# Design review of a minibinder against a DNA ligase D phosphoesterase domain

The target was a protein containing the 3'-phosphoesterase domain of DNA ligase D. The site lay across several strands and adjoining loops, with basic side chains interspersed among aromatic and small nonpolar ones.

Target sequence: MARARFVVHEHAARRAGLHYDLRIEMDGVLKDWAFRKPPPIEPGVKRYGVQQEDHDLSWLDFEGEIKEGYGAGTMKIWDKGEYELLEMDKEKMVLRLYGSKLRGRYILLRFKDGWLFFKTGV

Starting 90-residue minibinder: SEVRRRIEALIERFEREGGDSPSSFQRLVRDVERELRRAGVPPNEYLYEAKIIAAEYGEAVADGELTPALARELQERYVAALRRFLETLQ

Backbone model:
């Protein structure tokens, strides 16, 4: 029933360089994962990322320059939309994404000291 | 500060124990994250840089593409960024 929102930012950080922030609205905040490469549009590709600090919901629509702080640099929306949470435990989240680029069934899976993100189907 | 001292000790242990072992480096990253989370320390751009380097390392491990040269490069960059971050702590 309840759909929540997600955004993927293409983030050209001053020190960290180009990476992609997956942000999912959950429990009144944005849960955040950083990936070195773009999230997978097709099955068969897994991205490894690290979870970051929760972010305020105001980031859902943000584009522009960040002048100071840990995210200093420029940020563009790479994809956004709604999602449905299909399954969750502390090791795994199964999502159905309704983005412009990310569509279908996806998994965020705890793996070693980070997370894998990948598409499993439509 | 206490968290700075604890993390400096983790870096020193890592460097003393060889520094080139993938498992040793992943332990360093894990332990640093645990100490920062426990202390509630806010990130800044240096810590963010370190975390993205850790993501790059983890991707290379997951893809089976971590060479000894790449491992050394990423480990050195991670430690350098982490040390810059520690200099910003009180």
């Amino acid at each position: 029933m309840a759909r929540a929102r997600f955004v993927v930012h293409e983030h050209a950080a001053r020190r960290a360089g180009l990476h992609y922030d997956l942000r999912i609205e959950m429990d009144g905040v944005l849960k955040d994962w950083a990936f070195r490469k773009p999230p997978p549009i097709e099955p068969g590709v897994k991205r490894y990322g690290v979870q970051q600090e929760d972010h305020d919901l105001s980031w859902l629509d943000f584009e522009g320059e960040i002048k100071e702080g840990y995210g200093a640099g420029t940020m563009k929306i790479w994809d956004k939309g709604e999602y449905e949470l299909l399954e969750m435990d502390k090791e795994k989240m199964v999502l159905r994404l309704y983005g412009s680029k990310l569509r279908g069934r996806y998994i965020l899976l705890r793996f070693k000291d980070g997370w894998l993100f990948f598409k499993t189907g439509v | 500060s206490e968290v700075r001292r604890r993390i400096e000790a983790l870096i020193e242990r890592f460097e003393r124990e060889g520094g080139d072992s993938p498992s040793s480096f992943q332990r360093l990253v894990r332990d640093v994250e645990r100490e920062l989370r426990r202390a509630g320390v806010p990130p800044n751009e240096y810590l963010y840089e370190a975390k993205i380097i850790a993501a790059e390392y983890g991707e290379a491990v997951a893809d089976g593409e971590l060479t000894p040269a790449l491992a050394r490069e990423l480990q050195e960059r991670y430690v350098a960024a982490l040390r810059r971050f520690l200099e910003t702590l009180q």

The binder initially met the site mainly through its third helix. Each design was made from the working design, the best one up to that point. All structures and binding outcomes here were predicted by computer, and none was measured. Residues belong to the binder unless marked as the target's.

1. Glu45→Thr shortened a helix 3 residue that formed a salt bridge with target Arg14 and lay against target Arg15. Computed binding went down. Threonine only grazed target Tyr70, so it probably gave up the charge pair without supplying enough packing in return.

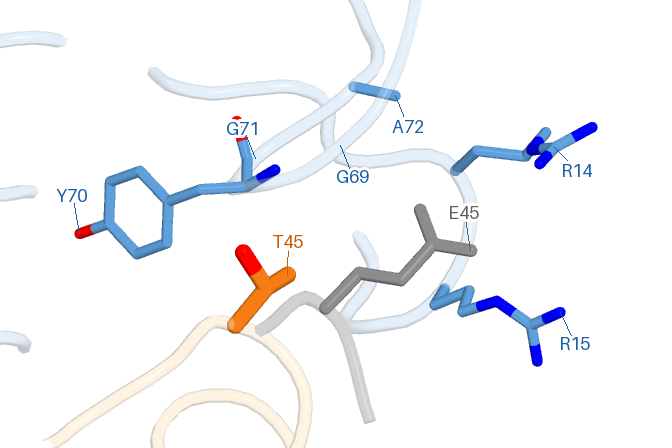
Glu45→Thr near target Arg14, Arg15 and Tyr70, with the old side chain gray, the new one orange and target residues blue. In every panel, a dashed line is a polar contact in that particular model; the text goes by what most predictions agree on, which may be fewer bonds.

2. Glu59→Gln neutralized a helix 3 residue that formed salt bridges with target Lys37 and Arg47 and hydrogen-bonded to the backbone of target Tyr48. Predicted affinity was higher, and this became the working design. Glutamine still rested against both basic residues and bonded to the backbone of target Lys46 as well as Tyr48. An amide can donate hydrogen bonds where a carboxylate cannot, which may have suited this exposed backbone.

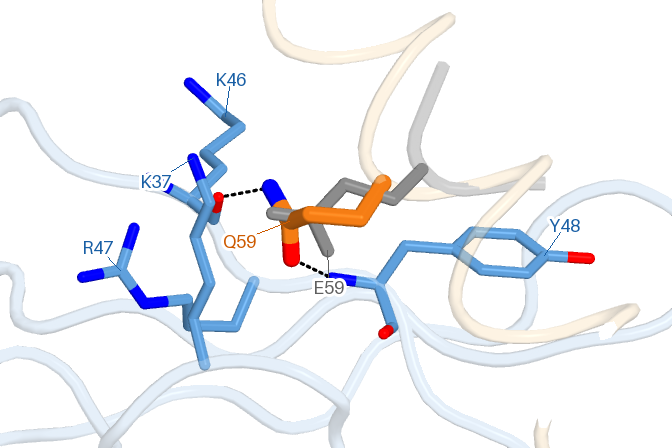
Glu59→Gln with target Lys37, Lys46, Arg47 and Tyr48.

3. Glu56→Arg reversed the charge of the helix 3 residue paired with target Arg36. The design came out behind in the prediction. The two arginines remained in contact, suggesting that repulsion had replaced a useful salt bridge.

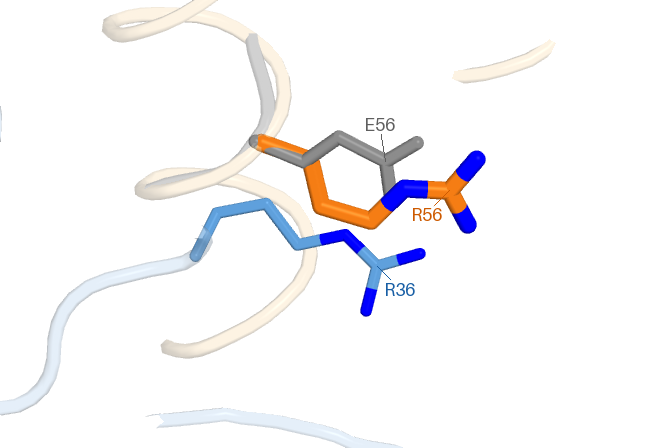
Glu56→Arg beside target Arg36.

4. Glu49→Gln/Ile52→Asp/Gly58→Ala altered helix 3, where Glu49 touched target Arg15, Ile52 sat against target Ala16, His19 and Arg36, and Gly58 skimmed target Tyr48. Predicted binding was greatly reduced. No reliable bound arrangement emerged. Burying a charge at position 52 was a plausible cause, though the changes were not tested separately.

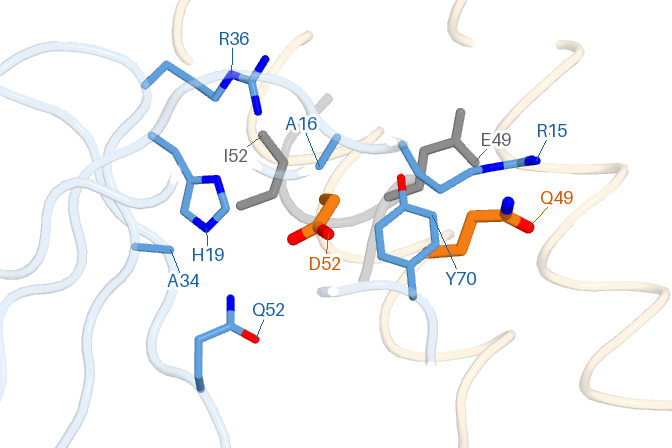
Ile52→Asp and Glu49→Gln with target Arg15, Ala16, His19 and Arg36.

5. Tyr46→Asp/Lys51→Ala/Gln59→Glu also fell in helix 3. Tyr46 had leaned on target Arg15, Lys51 had hydrogen-bonded to target Gln51 and Gln52, and Gln59 had held the backbone of target Lys46 and Tyr48. The combination was predicted to be damaging. Asp46 gained a salt bridge with target Arg15, but Ala51 made little contact and Glu59 lost the bond to target Lys46. The lost hydrogen bonds may have outweighed the added charge pairing, consistent with design 2.

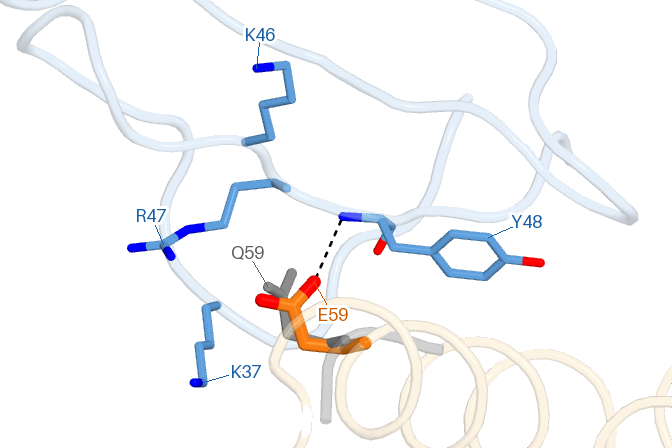
Gln59→Glu with target Lys37, Lys46, Arg47 and Tyr48.

6. Tyr48→Gln/Ile52→Leu/Ala62→Val spanned helix 3. Binder Tyr48 had hydrogen-bonded to target His11 and His19, Ile52 had contacted target Ala16, His19 and Arg36, and Ala62 had lacked a steady partner. Computed binding went up, and all three changes entered the working design. Gln48 touched target Ala16 and Tyr70 and bonded to target Gln52, which Lys51 released. Leu52 added target Ala34 to its predecessor's contacts, while Val62 reached target Tyr48. Broader nonpolar packing may have offset the lost histidine bonds, but no single change could be credited.

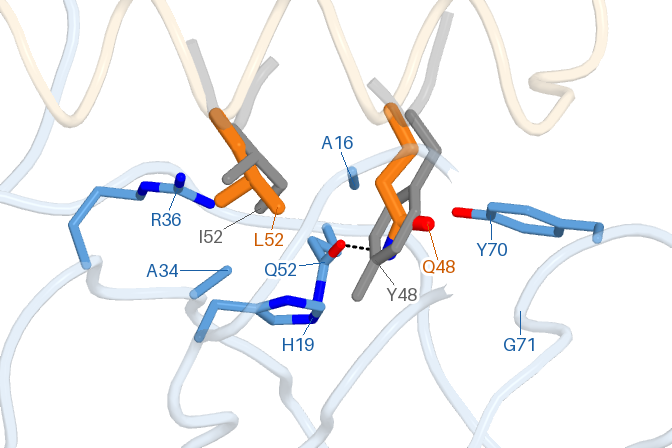
Tyr48→Gln and Ile52→Leu with target Ala16, His19, Ala34, Gln52 and Tyr70.

7. Glu45→Ile removed a salt bridge that by then ran to target Arg15. Predicted binding was essentially unchanged, and glutamate stayed. Isoleucine lay against target Arg15 and Tyr70, perhaps compensating through packing in a way the smaller threonine had not.

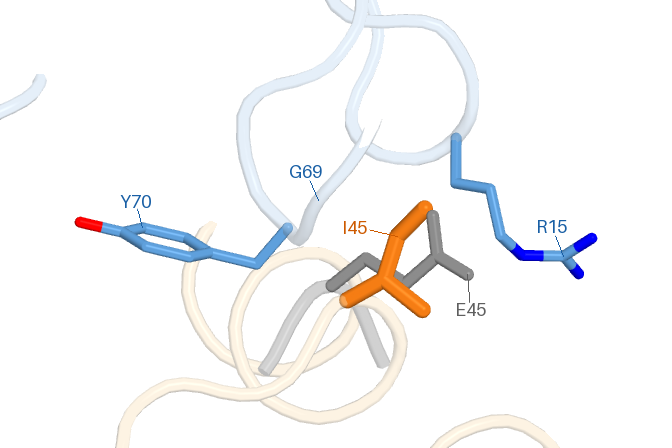
Glu45→Ile with target Arg15, Gly69 and Tyr70.

8. Gln26→Leu replaced a helix 2 residue resting on target Asp113. The design came out level in the prediction and was set aside. Leucine only brushed target Lys112 and Asp113, while binder Arg30 came into contact with that aspartate, possibly covering the loss.

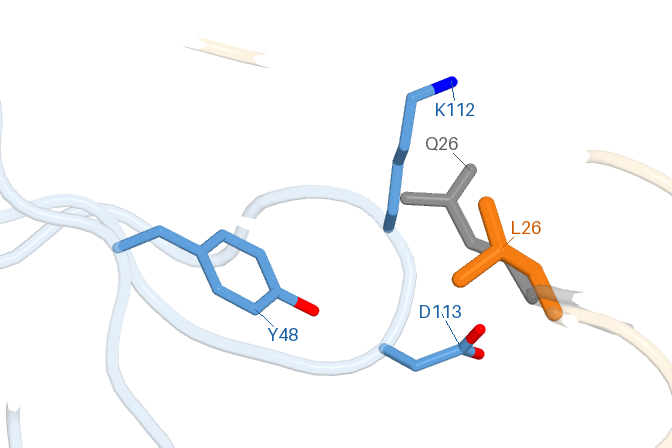
Gln26→Leu with target Tyr48, Lys112 and Asp113.

9. Arg37→Lys exchanged basic residues at a helix 2 position with no lasting target contact. Computed binding hardly moved, so arginine remained. Lysine found no partner either, which likely explained the indifference.

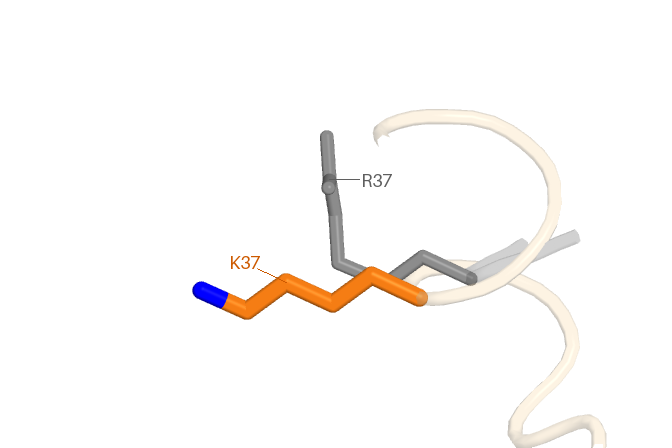
Arg37→Lys, with no target residue near enough to draw.

10. Gln59→Phe put an aromatic ring in place of the amide bonded to the backbone of target Lys46 and Tyr48. Predicted affinity was far lower. The binder could not be placed with confidence. Phenylalanine cannot make those side-chain hydrogen bonds, and its bulk may also have fitted poorly.

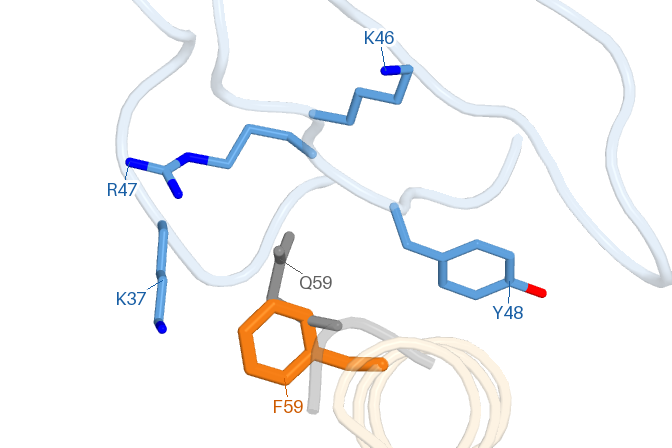
Gln59→Phe with target Lys37, Lys46, Arg47 and Tyr48.

11. Gln26→Leu/Tyr57→Phe/Gln75→Arg affected helices 2, 3 and 4, respectively. Only Gln26 had a regular partner, target Asp113. The set was predicted to be tolerated, without a gain, and was not kept. Leu26 again made only glancing contact, and Phe57 and Arg75 made no steady contact, so the interface probably changed too little to matter.

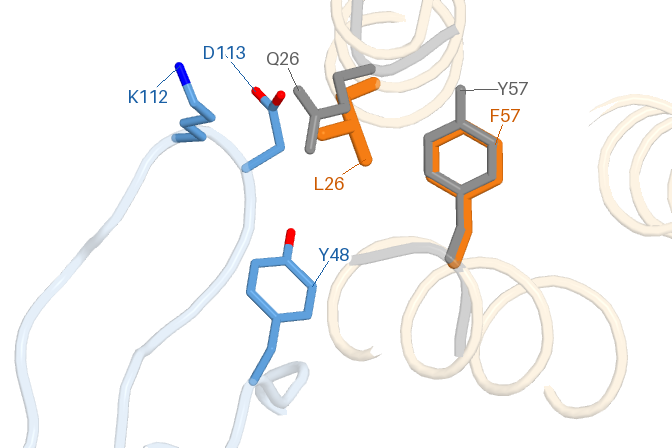
Gln26→Leu and Tyr57→Phe with target Tyr48, Lys112 and Asp113.

12. Gln26→His/Ala55→Trp/Val62→Ala changed residues that touched target Asp113, Val50 and Tyr48, respectively. This design came out far behind in the prediction. It gave no dependable complex to inspect. Tryptophan may have been too large where helix 3 approached target Val50, though the other changes could have contributed.

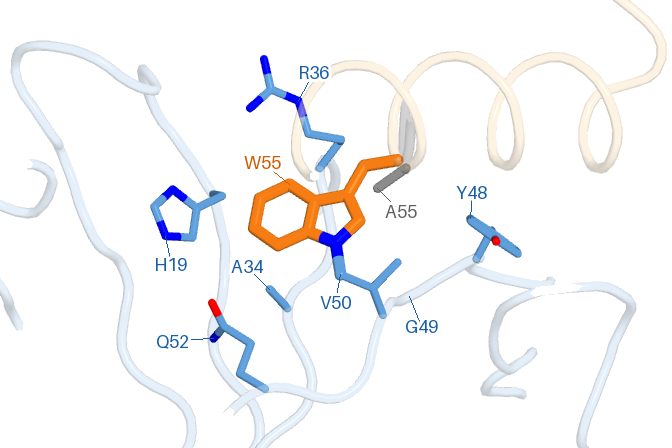
Ala55→Trp with target His19, Ala34, Arg36, Tyr48 and Val50.

13. Gln48→Ser/Ala55→Phe/Gln59→Glu replaced the hydrogen-bond partner of target Gln52, the alanine against target Val50, and the amide holding the target backbone. Computed binding went down sharply. The binder's placement was too uncertain to assign contacts. Glu59 had already been less favorable alone, and a ring at position 55 again suggested crowding, without isolating it.

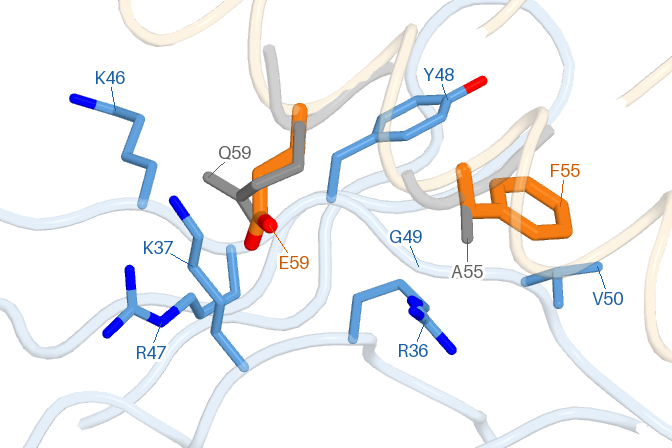
Gln59→Glu and Ala55→Phe with target Lys37, Arg47, Tyr48 and Val50.

14. Arg84→Tyr removed a positive charge on helix 4 close to target Arg15. Predicted affinity was about the same, and the change was dropped. Tyrosine made no persistent contact, and the repulsion it relieved had presumably been weak.

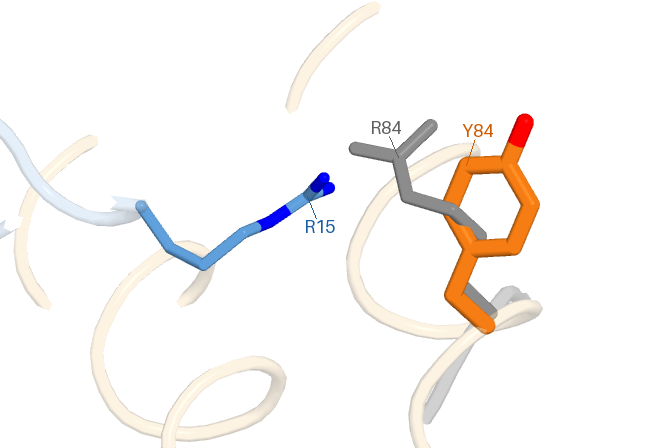
Arg84→Tyr near target Arg15.

15. Glu33→Asp shortened a helix 2 residue that just reached target Asp113. Predicted binding held steady, leaving the working design as it was. Aspartate had no stable contact, suggesting that this peripheral position contributed little.

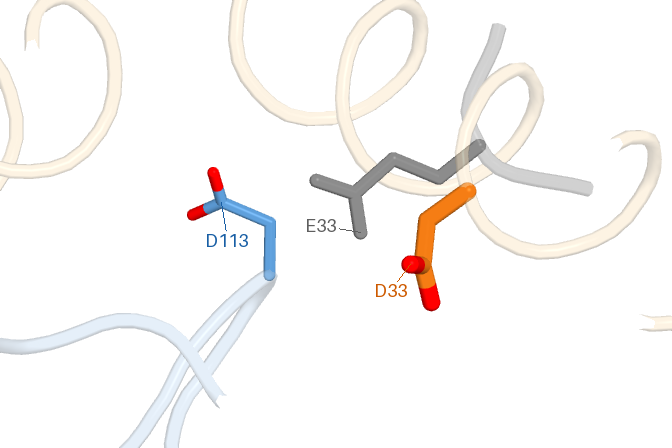
Glu33→Asp near target Asp113.

16. Lys51→Met replaced a helix 3 side chain that lay on target Val50 and bonded to the backbone of target Gln51. The change was predicted to be neutral and was not retained. Methionine settled against target Val50 and Gln52, apparently trading the hydrogen bond for packing of similar worth.

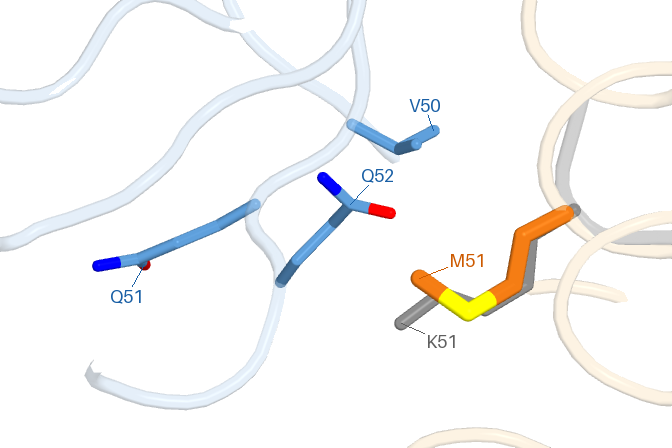
Lys51→Met with target Val50, Gln51 and Gln52.

17. Lys51→Val put a short, branched residue in place of the same lysine beside target Val50 and Gln51. Predicted binding was improved, and valine was carried forward. It only grazed target Val50 and Tyr70, so its own contacts did not explain the gain. On helix 2, however, Pro22 now met target Tyr48 and Lys112, and Ser23 bonded to that lysine's backbone. Meanwhile Glu45 lost its salt bridge to target Arg15, Gln48 its bond to target Gln52, and Ala55 its packing against target Val50. The binder may have shifted to engage helix 2 more closely.

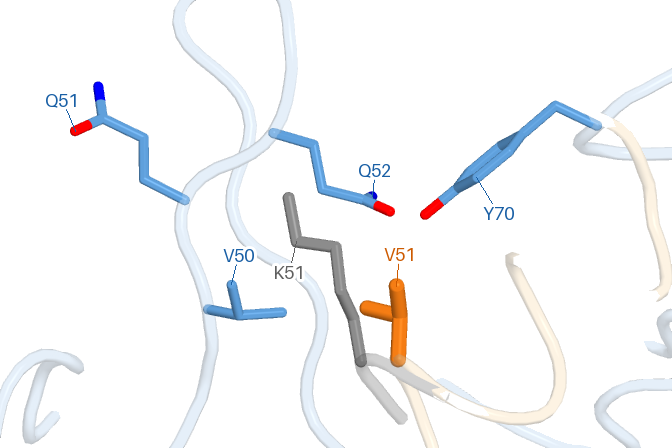
Lys51→Val with target Val50, Gln51, Gln52 and Tyr70.

Design 17 was the best overall, carrying Tyr48→Gln/Lys51→Val/Ile52→Leu/Glu59→Gln/Ala62→Val. It came out far ahead of the starting binder in the prediction, with a confidently modelled interface.

Final sequence: SEVRRRIEALIERFEREGGDSPSSFQRLVRDVERELRRAGVPPNEYLQEAVLIAAEYGQAVVDGELTPALARELQERYVAALRRFLETLQ

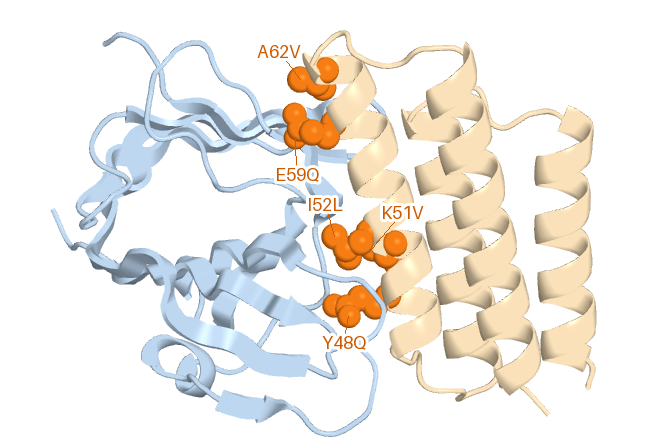
The final complex, with the target pale blue, the binder pale orange and side chains that differ from the start as orange spheres.

The predictions favored an interface carried by helix 3, with moderately sized nonpolar residues among polar anchors. The clearest preference was for glutamine at position 59, bonded to the backbone of target Lys46 and Tyr48. Gln48, Leu52 and Val62 were favored as a group. In the final complex, Gln48 lay against target Ala16 and Tyr70, Leu52 against target Ala16, His19 and Arg36, and Val62 against target Lys46, Tyr48, Phe111 and Leu116. At position 51, valine was preferred to lysine, while methionine offered no gain.

Around this core, the favored design matched the target's charges. Glu45, Glu49, Glu56 and Asp63 paired with target Arg14, Arg15, Arg36 and Lys37, respectively, while Ser23, Arg27 and Arg30 on helix 2 engaged target Asp113. Most of these pairings were not tested alone, and isoleucine served about as well at position 45. The predictions argued against threonine at 45, arginine at 56, and glutamate or especially phenylalanine at 59. Less directly, because they appeared only alongside other changes, aspartate at 52 and large aromatic residues at 55 were also disfavored.